# Fitting a nanobody to a Streptomyces sigma factor

The surface this nanobody covers is a mostly helical patch on a sigma-70 family RNA polymerase sigma factor from Streptomyces, where aromatic and aliphatic side chains lie among charged ones.

Target sequence: MRRARISDIRIGFEAFCEANREPYVRYAEKWIDDLAEARRCVEAVFDALEPRWVSVLGTQSPAARVWKDLRAEAAHRTPDVGSPAGKFHAVLRDDQADIVLLHHDLRLPLERAARLMGLDRPIAQALLRGAERDLSERFEA

Starting nanobody: EVQLVESGGGVVQPGGSLRLSCVASRITSIIYVVAWYRQTPGNQRDWLATIFLTGRTKYADSVKGRFTVSRDNAKNTVYLQMNSLRPEDTALYYCRDGILDYWGQGTLVTVSS

Predicted complex (target, then binder):
Amino acid sequence: MRRARISDIRIGFEAFCEANREPYVRYAEKWIDDLAEARRCVEAVFDALEPRWVSVLGTQSPAARVWKDLRAEAAHRTPDVGSPAGKFHAVLRDDQADIVLLHHDLRLPLERAARLMGLDRPIAQALLRGAERDLSERFEA
Amino acid sequence: EVQLVESGGGVVQPGGSLRLSCVASRITSIIYVVAWYRQTPGNQRDWLATIFLTGRTKYADSVKGRFTVSRDNAKNTVYLQMNSLRPEDTALYYCRDGILDYWGQGTLVTVSS
């Protein structure tokens, strides 16, 4: 059995956090509307992730797992009055709302937005088209 | 909090044209989708047209071919171009942000001789 070095696992975790911190904070700001609290939200997600990092790496999509945790933490910290992100999530399915916010509001290329959510591009495209379809039906009623 | 203001309403003869504007201000997020509605006294608001940030549009059958919705994202403005107007188009016209569920105050269009 080859044992992974503790430093290799730690470096991998730190690289994941560094690569995702900035877009995660930008997303959390759409919920929280306070940069300092958005940063604390993301750091809380990373702090909770650290002891579980090896387990999460064993899942089918580590990015999707962490993305769900980020969304839940941001929503938990958001007052009932309704943030921009909360308003999107009230009228769209959660994954639809997120891909719209990342791609259209934060202006991330679709491939990058999909990777943050742990989705492949065809699924992300389907979510965008579904969002338009669902909203159209809402207006016609 | 987003605010929507409609303008461009007025009195026009049958067969005439008007262009309505819907200007969004105090924006904290994108204006992903805007819909136009109209209302006559004693009736519910009727959906007319929708435009998404992507430029995709959809129209009610009653106005298809006569009305065109467009947007200028740099100005956070959506337009409703109304051609071949008829007396039955007389109504109070509203724009609506479909995500934030905000409505404008409305702009009156009167089509009469």

The structures are computed, and every shift in binding is a prediction, not a measurement. Residues are numbered sequentially along each chain, without an antibody numbering scheme.

At the start, the nanobody's first binding loop, CDR1, covers target F88, H104 and D105. CDR2 meets target E132, CDR3 reaches target K87, and framework residues help surround target F139.

## Round 1: I30Y+R96K

Problem: What happens if CDR1 takes a tyrosine through I30Y while R96K keeps a positive charge in CDR3?

Solution: Predicted affinity falls. Binder I30 lay against target F88, H104 and D105, whereas Y30 meets target R107 instead. Binder R96 grazed target F139, and K96 finds no lasting partner. Binder Y37 also loses its hydrogen bond to the backbone of target F139, suggesting a disturbance across the interface. The start remains the running best.

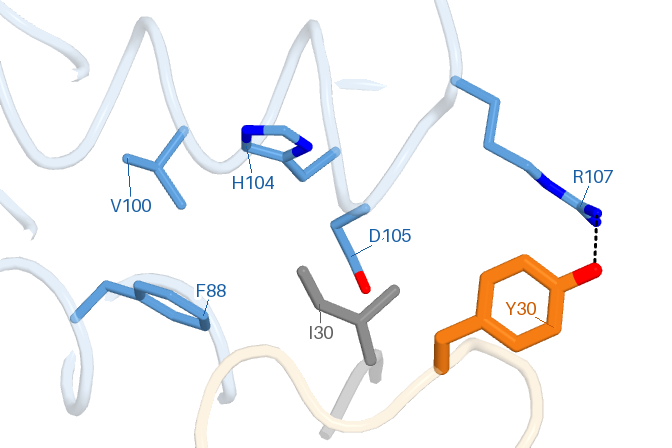
I30Y, with the old side chain gray, the new one orange, and target residues including F88, H104 and R107 blue. The close-ups each come from a single predicted structure, whose polar contacts are dashed; a bond that most other predictions lack is treated as absent in the text.

## Round 2: I30F+Y32F

Problem: How does CDR1 fare with phenylalanine at both 30 and 32?

Solution: The variant is a far poorer predicted binder and is dropped. Binder I30 and Y32 shared target F88 and H104, with Y32 also reaching target V100 and L135. The variant cannot be placed reliably, so contacts cannot tell us whether the added ring or the missing hydroxyl matters.

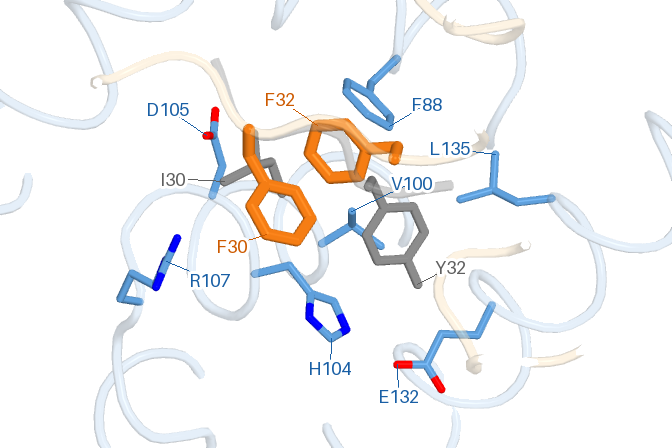
I30F+Y32F near target F88, V100, H104 and L135.

## Round 3: S29T+R56K

Problem: S29T keeps a hydroxyl in CDR1, and R56K keeps a charge in CDR2. What follows?

Solution: The modelled interaction gets much weaker, and neither is kept. Binder S29 hydrogen-bonded to target D105, and binder R56 formed a salt bridge with target E132. Threonine adds a branch and lysine lacks arginine's broad guanidinium group, but the new geometry is too uncertain to blame either.

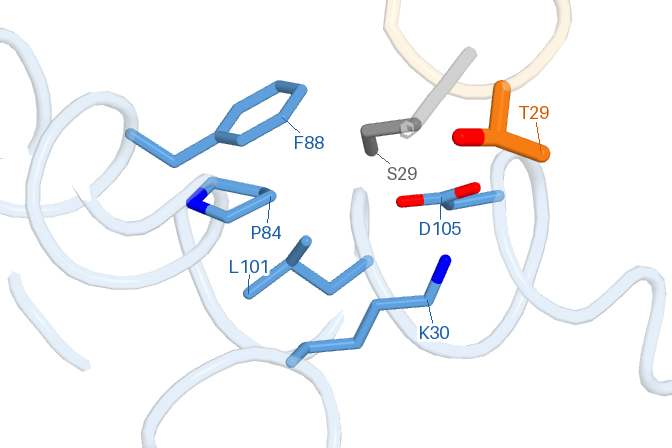
S29T beside target P84, F88 and D105.

## Round 4: L53M+R96Q

Problem: What comes of a flexible methionine in CDR2 and a neutral glutamine in CDR3?

Solution: L53M+R96Q underperforms badly in silico, so the start stands. Binder L53 rested on target H104, while binder R96 only brushed target F139. With no dependable placement for the variant, these modest contacts leave the large loss unexplained.

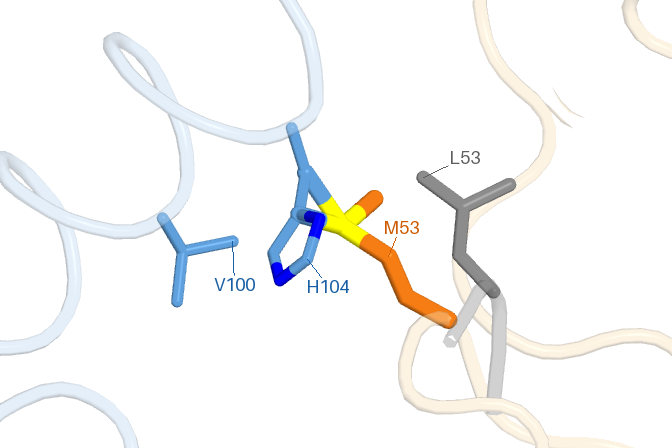
L53M with target V100 and H104.

## Round 5: L53I+G98L

Problem: L53I moves a side-chain branch in CDR2, and G98L adds bulk to CDR3. Which way does the prediction go?

Solution: Predicted affinity falls sharply, and the pair is discarded. Binder I53 only skims target H104, where leucine sat firmly. Binder L98 leans on target F139, which glycine hardly reached, but binder Y37 loses its bond to that residue's backbone and binder W47 leaves target E140. New CDR2 contacts with target S136 apparently do not compensate.

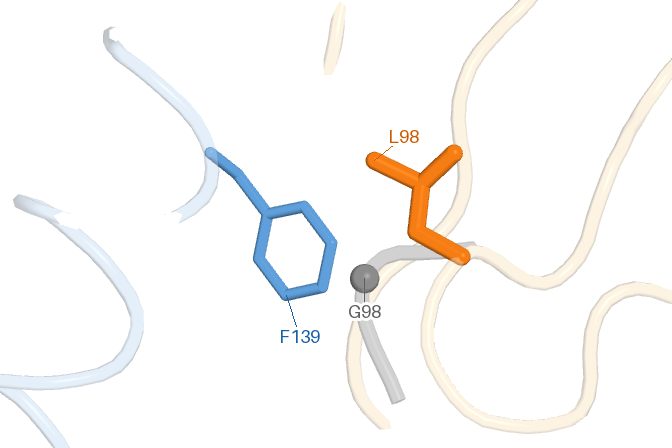
G98L next to target F139.

## Round 6: Y32Q+I99Y

Problem: Suppose CDR1 gives up a ring through Y32Q while CDR3 gains one through I99Y. What results?

Solution: The pair is predicted to destabilize the complex greatly and is set aside. Binder Y32 and I99 both touched target F88 and L135. The new arrangement is uncertain, though polar glutamine and a bulkier tyrosine may fit that hydrophobic surface poorly.

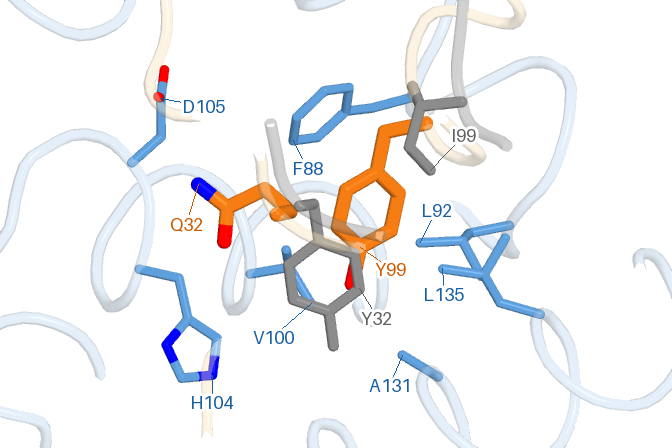
Y32Q+I99Y among target F88, L92, H104 and L135.

## Round 7: K58N+G98L

Problem: What if CDR2 trades a lysine for asparagine while CDR3 takes leucine at 98?

Solution: This is a much poorer predicted binder, leaving the running best unchanged. K58N removes a salt bridge to target E140, and G98L adds bulk near target F139. No trustworthy structure emerges, but G98L has now appeared in two large losses, which makes it a suspect.

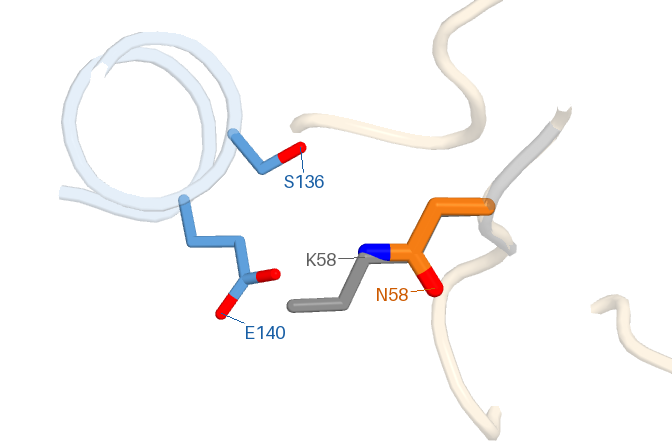
K58N, laid onto the earlier design's pose, with target S136 and E140.

## Round 8: I30F+K58N

Problem: How do phenylalanine at 30 in CDR1 and asparagine at 58 in CDR2 behave together?

Solution: Predicted affinity rises, and I30F+K58N becomes the running best. Binder F30 keeps isoleucine's partners, target F88, H104 and D105, perhaps covering them more fully. Binder N58 exchanges the salt bridge with target E140 for a hydrogen bond to target S136, a natural partner for a short amide. Binder S29 slips off target P84.

Neither replacement can claim the gain alone. Both appeared earlier in losing pairs, which casts suspicion on their companions there, Y32F and G98L.

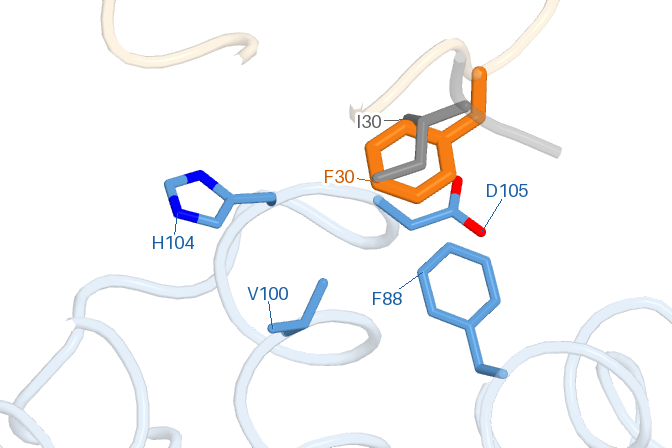
I30F with target F88, V100, H104 and D105.

## Round 9: Y32F+G98L

Problem: With F30 and N58 in the binder, what do Y32F in CDR1 and G98L in CDR3 do?

Solution: They weaken the modelled interaction severely and are not retained. Binder Y32 lay among target F88, V100, H104 and L135, and binder G98 just reached target F139. The variant's contacts are unresolved, but the repeated losses suggest that the tyrosine hydroxyl, glycine's small size, or both matter.

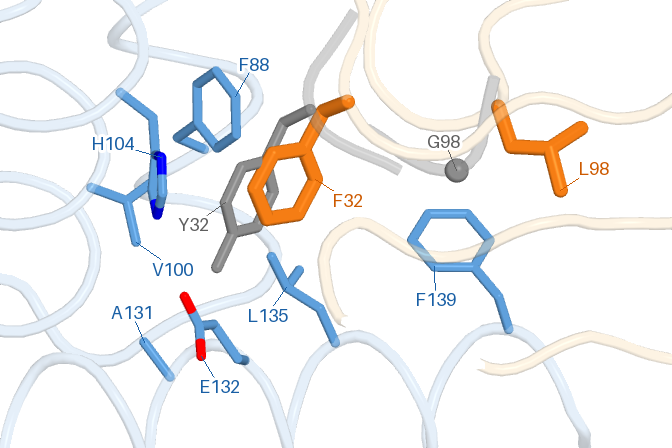
Y32F+G98L near target F88, H104, L135 and F139.

## Round 10: G98R+L100F

Problem: How does CDR3 respond to arginine at 98 and phenylalanine at 100?

Solution: Computed affinity drops steeply, and the running best holds. Binder L100 lay along target K87, with binder G98 at the edge of target F139. Where the new side chains settle is unclear. They may crowd the loop, or the loop may need glycine's backbone freedom.

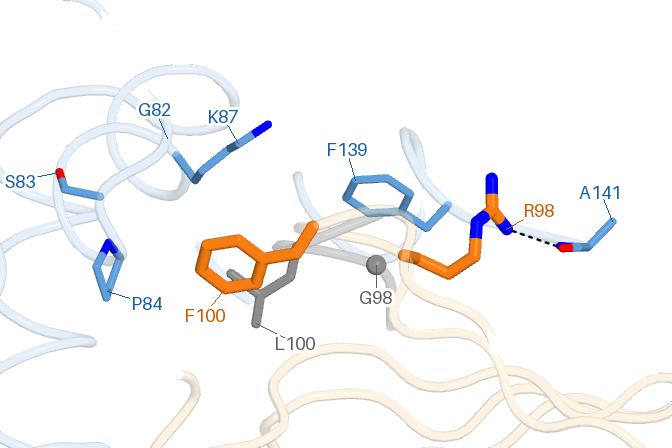
G98R+L100F with target P84, K87 and F139.

## Round 11: F30Y+F52R

Problem: F30Y adds a hydroxyl to CDR1, and F52R adds a charge to CDR2. What would you expect?

Solution: The variant underperforms by a wide margin in silico and is rejected. Binder F30 covered target F88, H104 and D105, while binder F52 met target E132 and L135. Arginine could in principle pair with that glutamate, but no reliable arrangement appears. Either change could be spoiling a nonpolar fit.

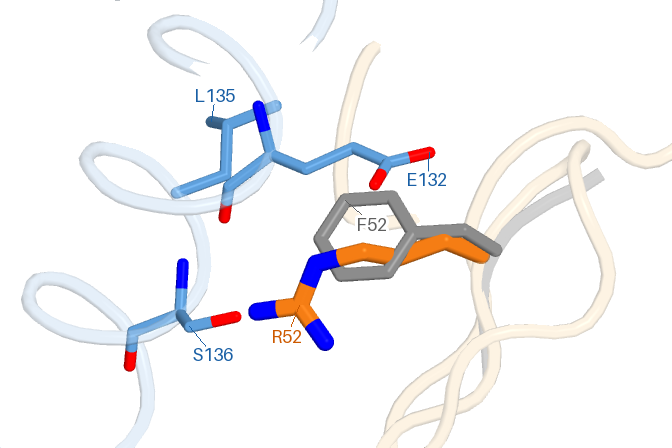
F52R, laid onto the earlier design's pose, with target E132, L135 and S136.

## Round 12: F52A+R56E

Problem: What follows when CDR2 has one side chain trimmed by F52A and a charge reversed by R56E?

Solution: A large destabilization of the complex is predicted, so both are dropped. Binder A52 still touches target E132 but no longer reaches target L135. Binder E56 loses the salt bridge to target E132 and may be repelled by it. Binder Y32 shifts from target F88 and H104 toward E132, and binder N58 loses its hydrogen bond.

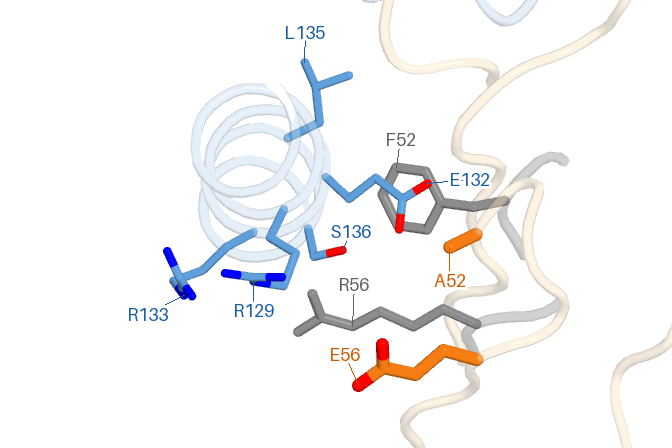
F52A+R56E near target R129, E132 and L135.

## Round 13: F52N+L100Y

Problem: How does an amide at 52 in CDR2 combine with tyrosine at 100 in CDR3?

Solution: The modelled interaction gets far weaker, and the running best stays. The replacements remove the ring that met target E132 and L135 and the leucine beside target K87. Their own contacts cannot be assigned. Every pair replacing binder F52 has fared badly, suggesting that its ring matters.

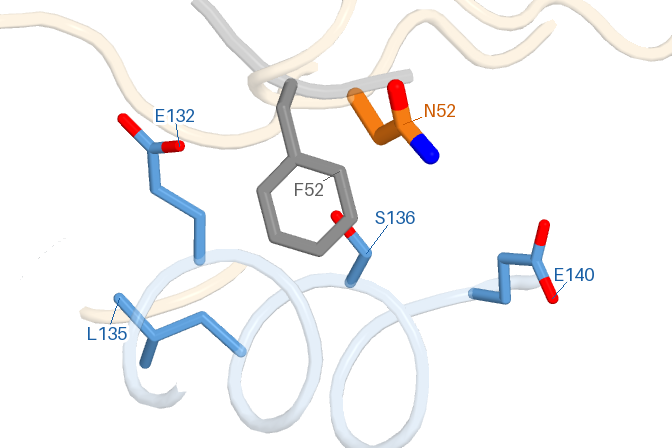
F52N beside target E132, L135 and S136.

## Round 14: F30I+R56S

Problem: What if CDR1 returns to isoleucine at 30 while CDR2 takes serine at 56?

Solution: Predicted affinity is essentially unchanged, so the running best keeps F30 and R56. Binder I30 meets the same target residues as the ring did, and binder S29 engages target P84 and D105. Binder S56 hydrogen-bonds to target E132 in place of the salt bridge. A neutral donor may suffice there, although the two replacements could be offsetting each other.

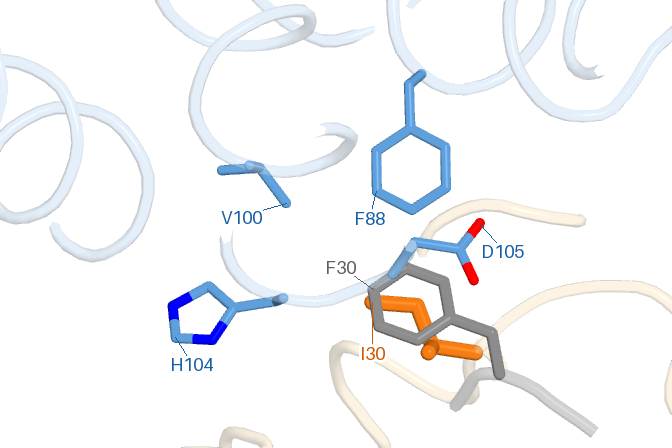
F30I with target F88, H104 and D105.

## Round 15: V33G+L100N

Problem: V33G removes a side chain from CDR1, and L100N makes CDR3 more polar. What is the effect?

Solution: The variant is a better predicted binder and becomes the running best. Binder N100 hydrogen-bonds to target K87, which leucine merely lay against. Binder G33 largely gives up valine's contact with target F139, while binder Y37 now presses against that residue. Binder F52 gains target S136 and binder I99 gains target V91, though binder Y32 leaves target H104. Removing valine may let the surfaces settle together, but the credit belongs to the pair.

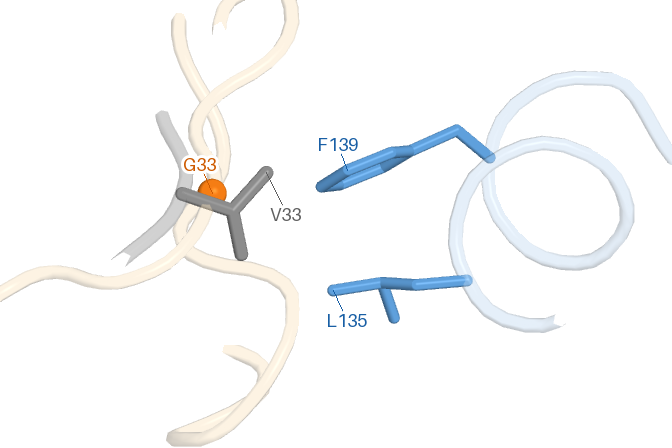
V33G near target L135 and F139.

## The resulting design: I30F+V33G+K58N+L100N

The best design overall carries the replacements from rounds 8 and 15. It outperforms the start in silico, and its interface is modelled with confidence.

Final sequence: EVQLVESGGGVVQPGGSLRLSCVASRITSFIYGVAWYRQTPGNQRDWLATIFLTGRTNYADSVKGRFTVSRDNAKNTVYLQMNSLRPEDTALYYCRDGINDYWGQGTLVTVSS

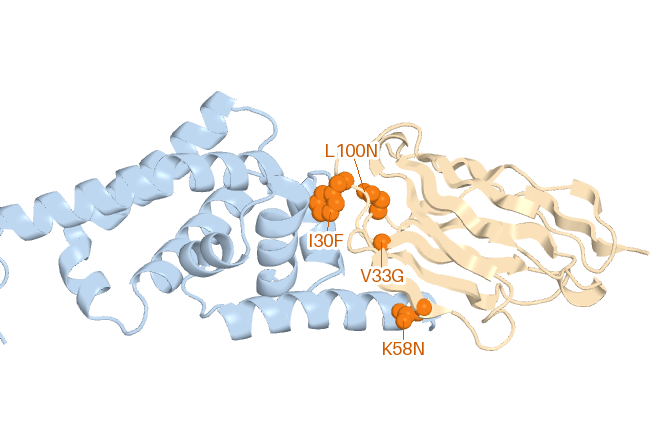
The whole final complex, with the target pale blue, the binder pale orange and side chains that differ from the start as orange spheres.

## What this target wants

Because replacements came in pairs, preferences at single positions are inferences. Around target F88, the predictions favor hydrophobic cover from the binder: phenylalanine or isoleucine at 30, tyrosine at 32 and isoleucine at 99. They also favor binder F52 against target L135, and binder A35, Y37, W47 and T50 around target F139, with glycines at 33 and 98 nearby.

For the polar contacts, they favor hydrogen-bond donors: binder T54 and R56, or perhaps S56, for target E132, binder N58 for target S136, and binder N100 for target K87.

In the binder, the predictions argue against tyrosine at 30, replacing Y32 or F52, a negative charge at 56 and bulk at 98. Even conservative replacements at 29, 53 and 96 occurred only in poorer predicted binders, so similar chemistry is no guarantee of a similar fit.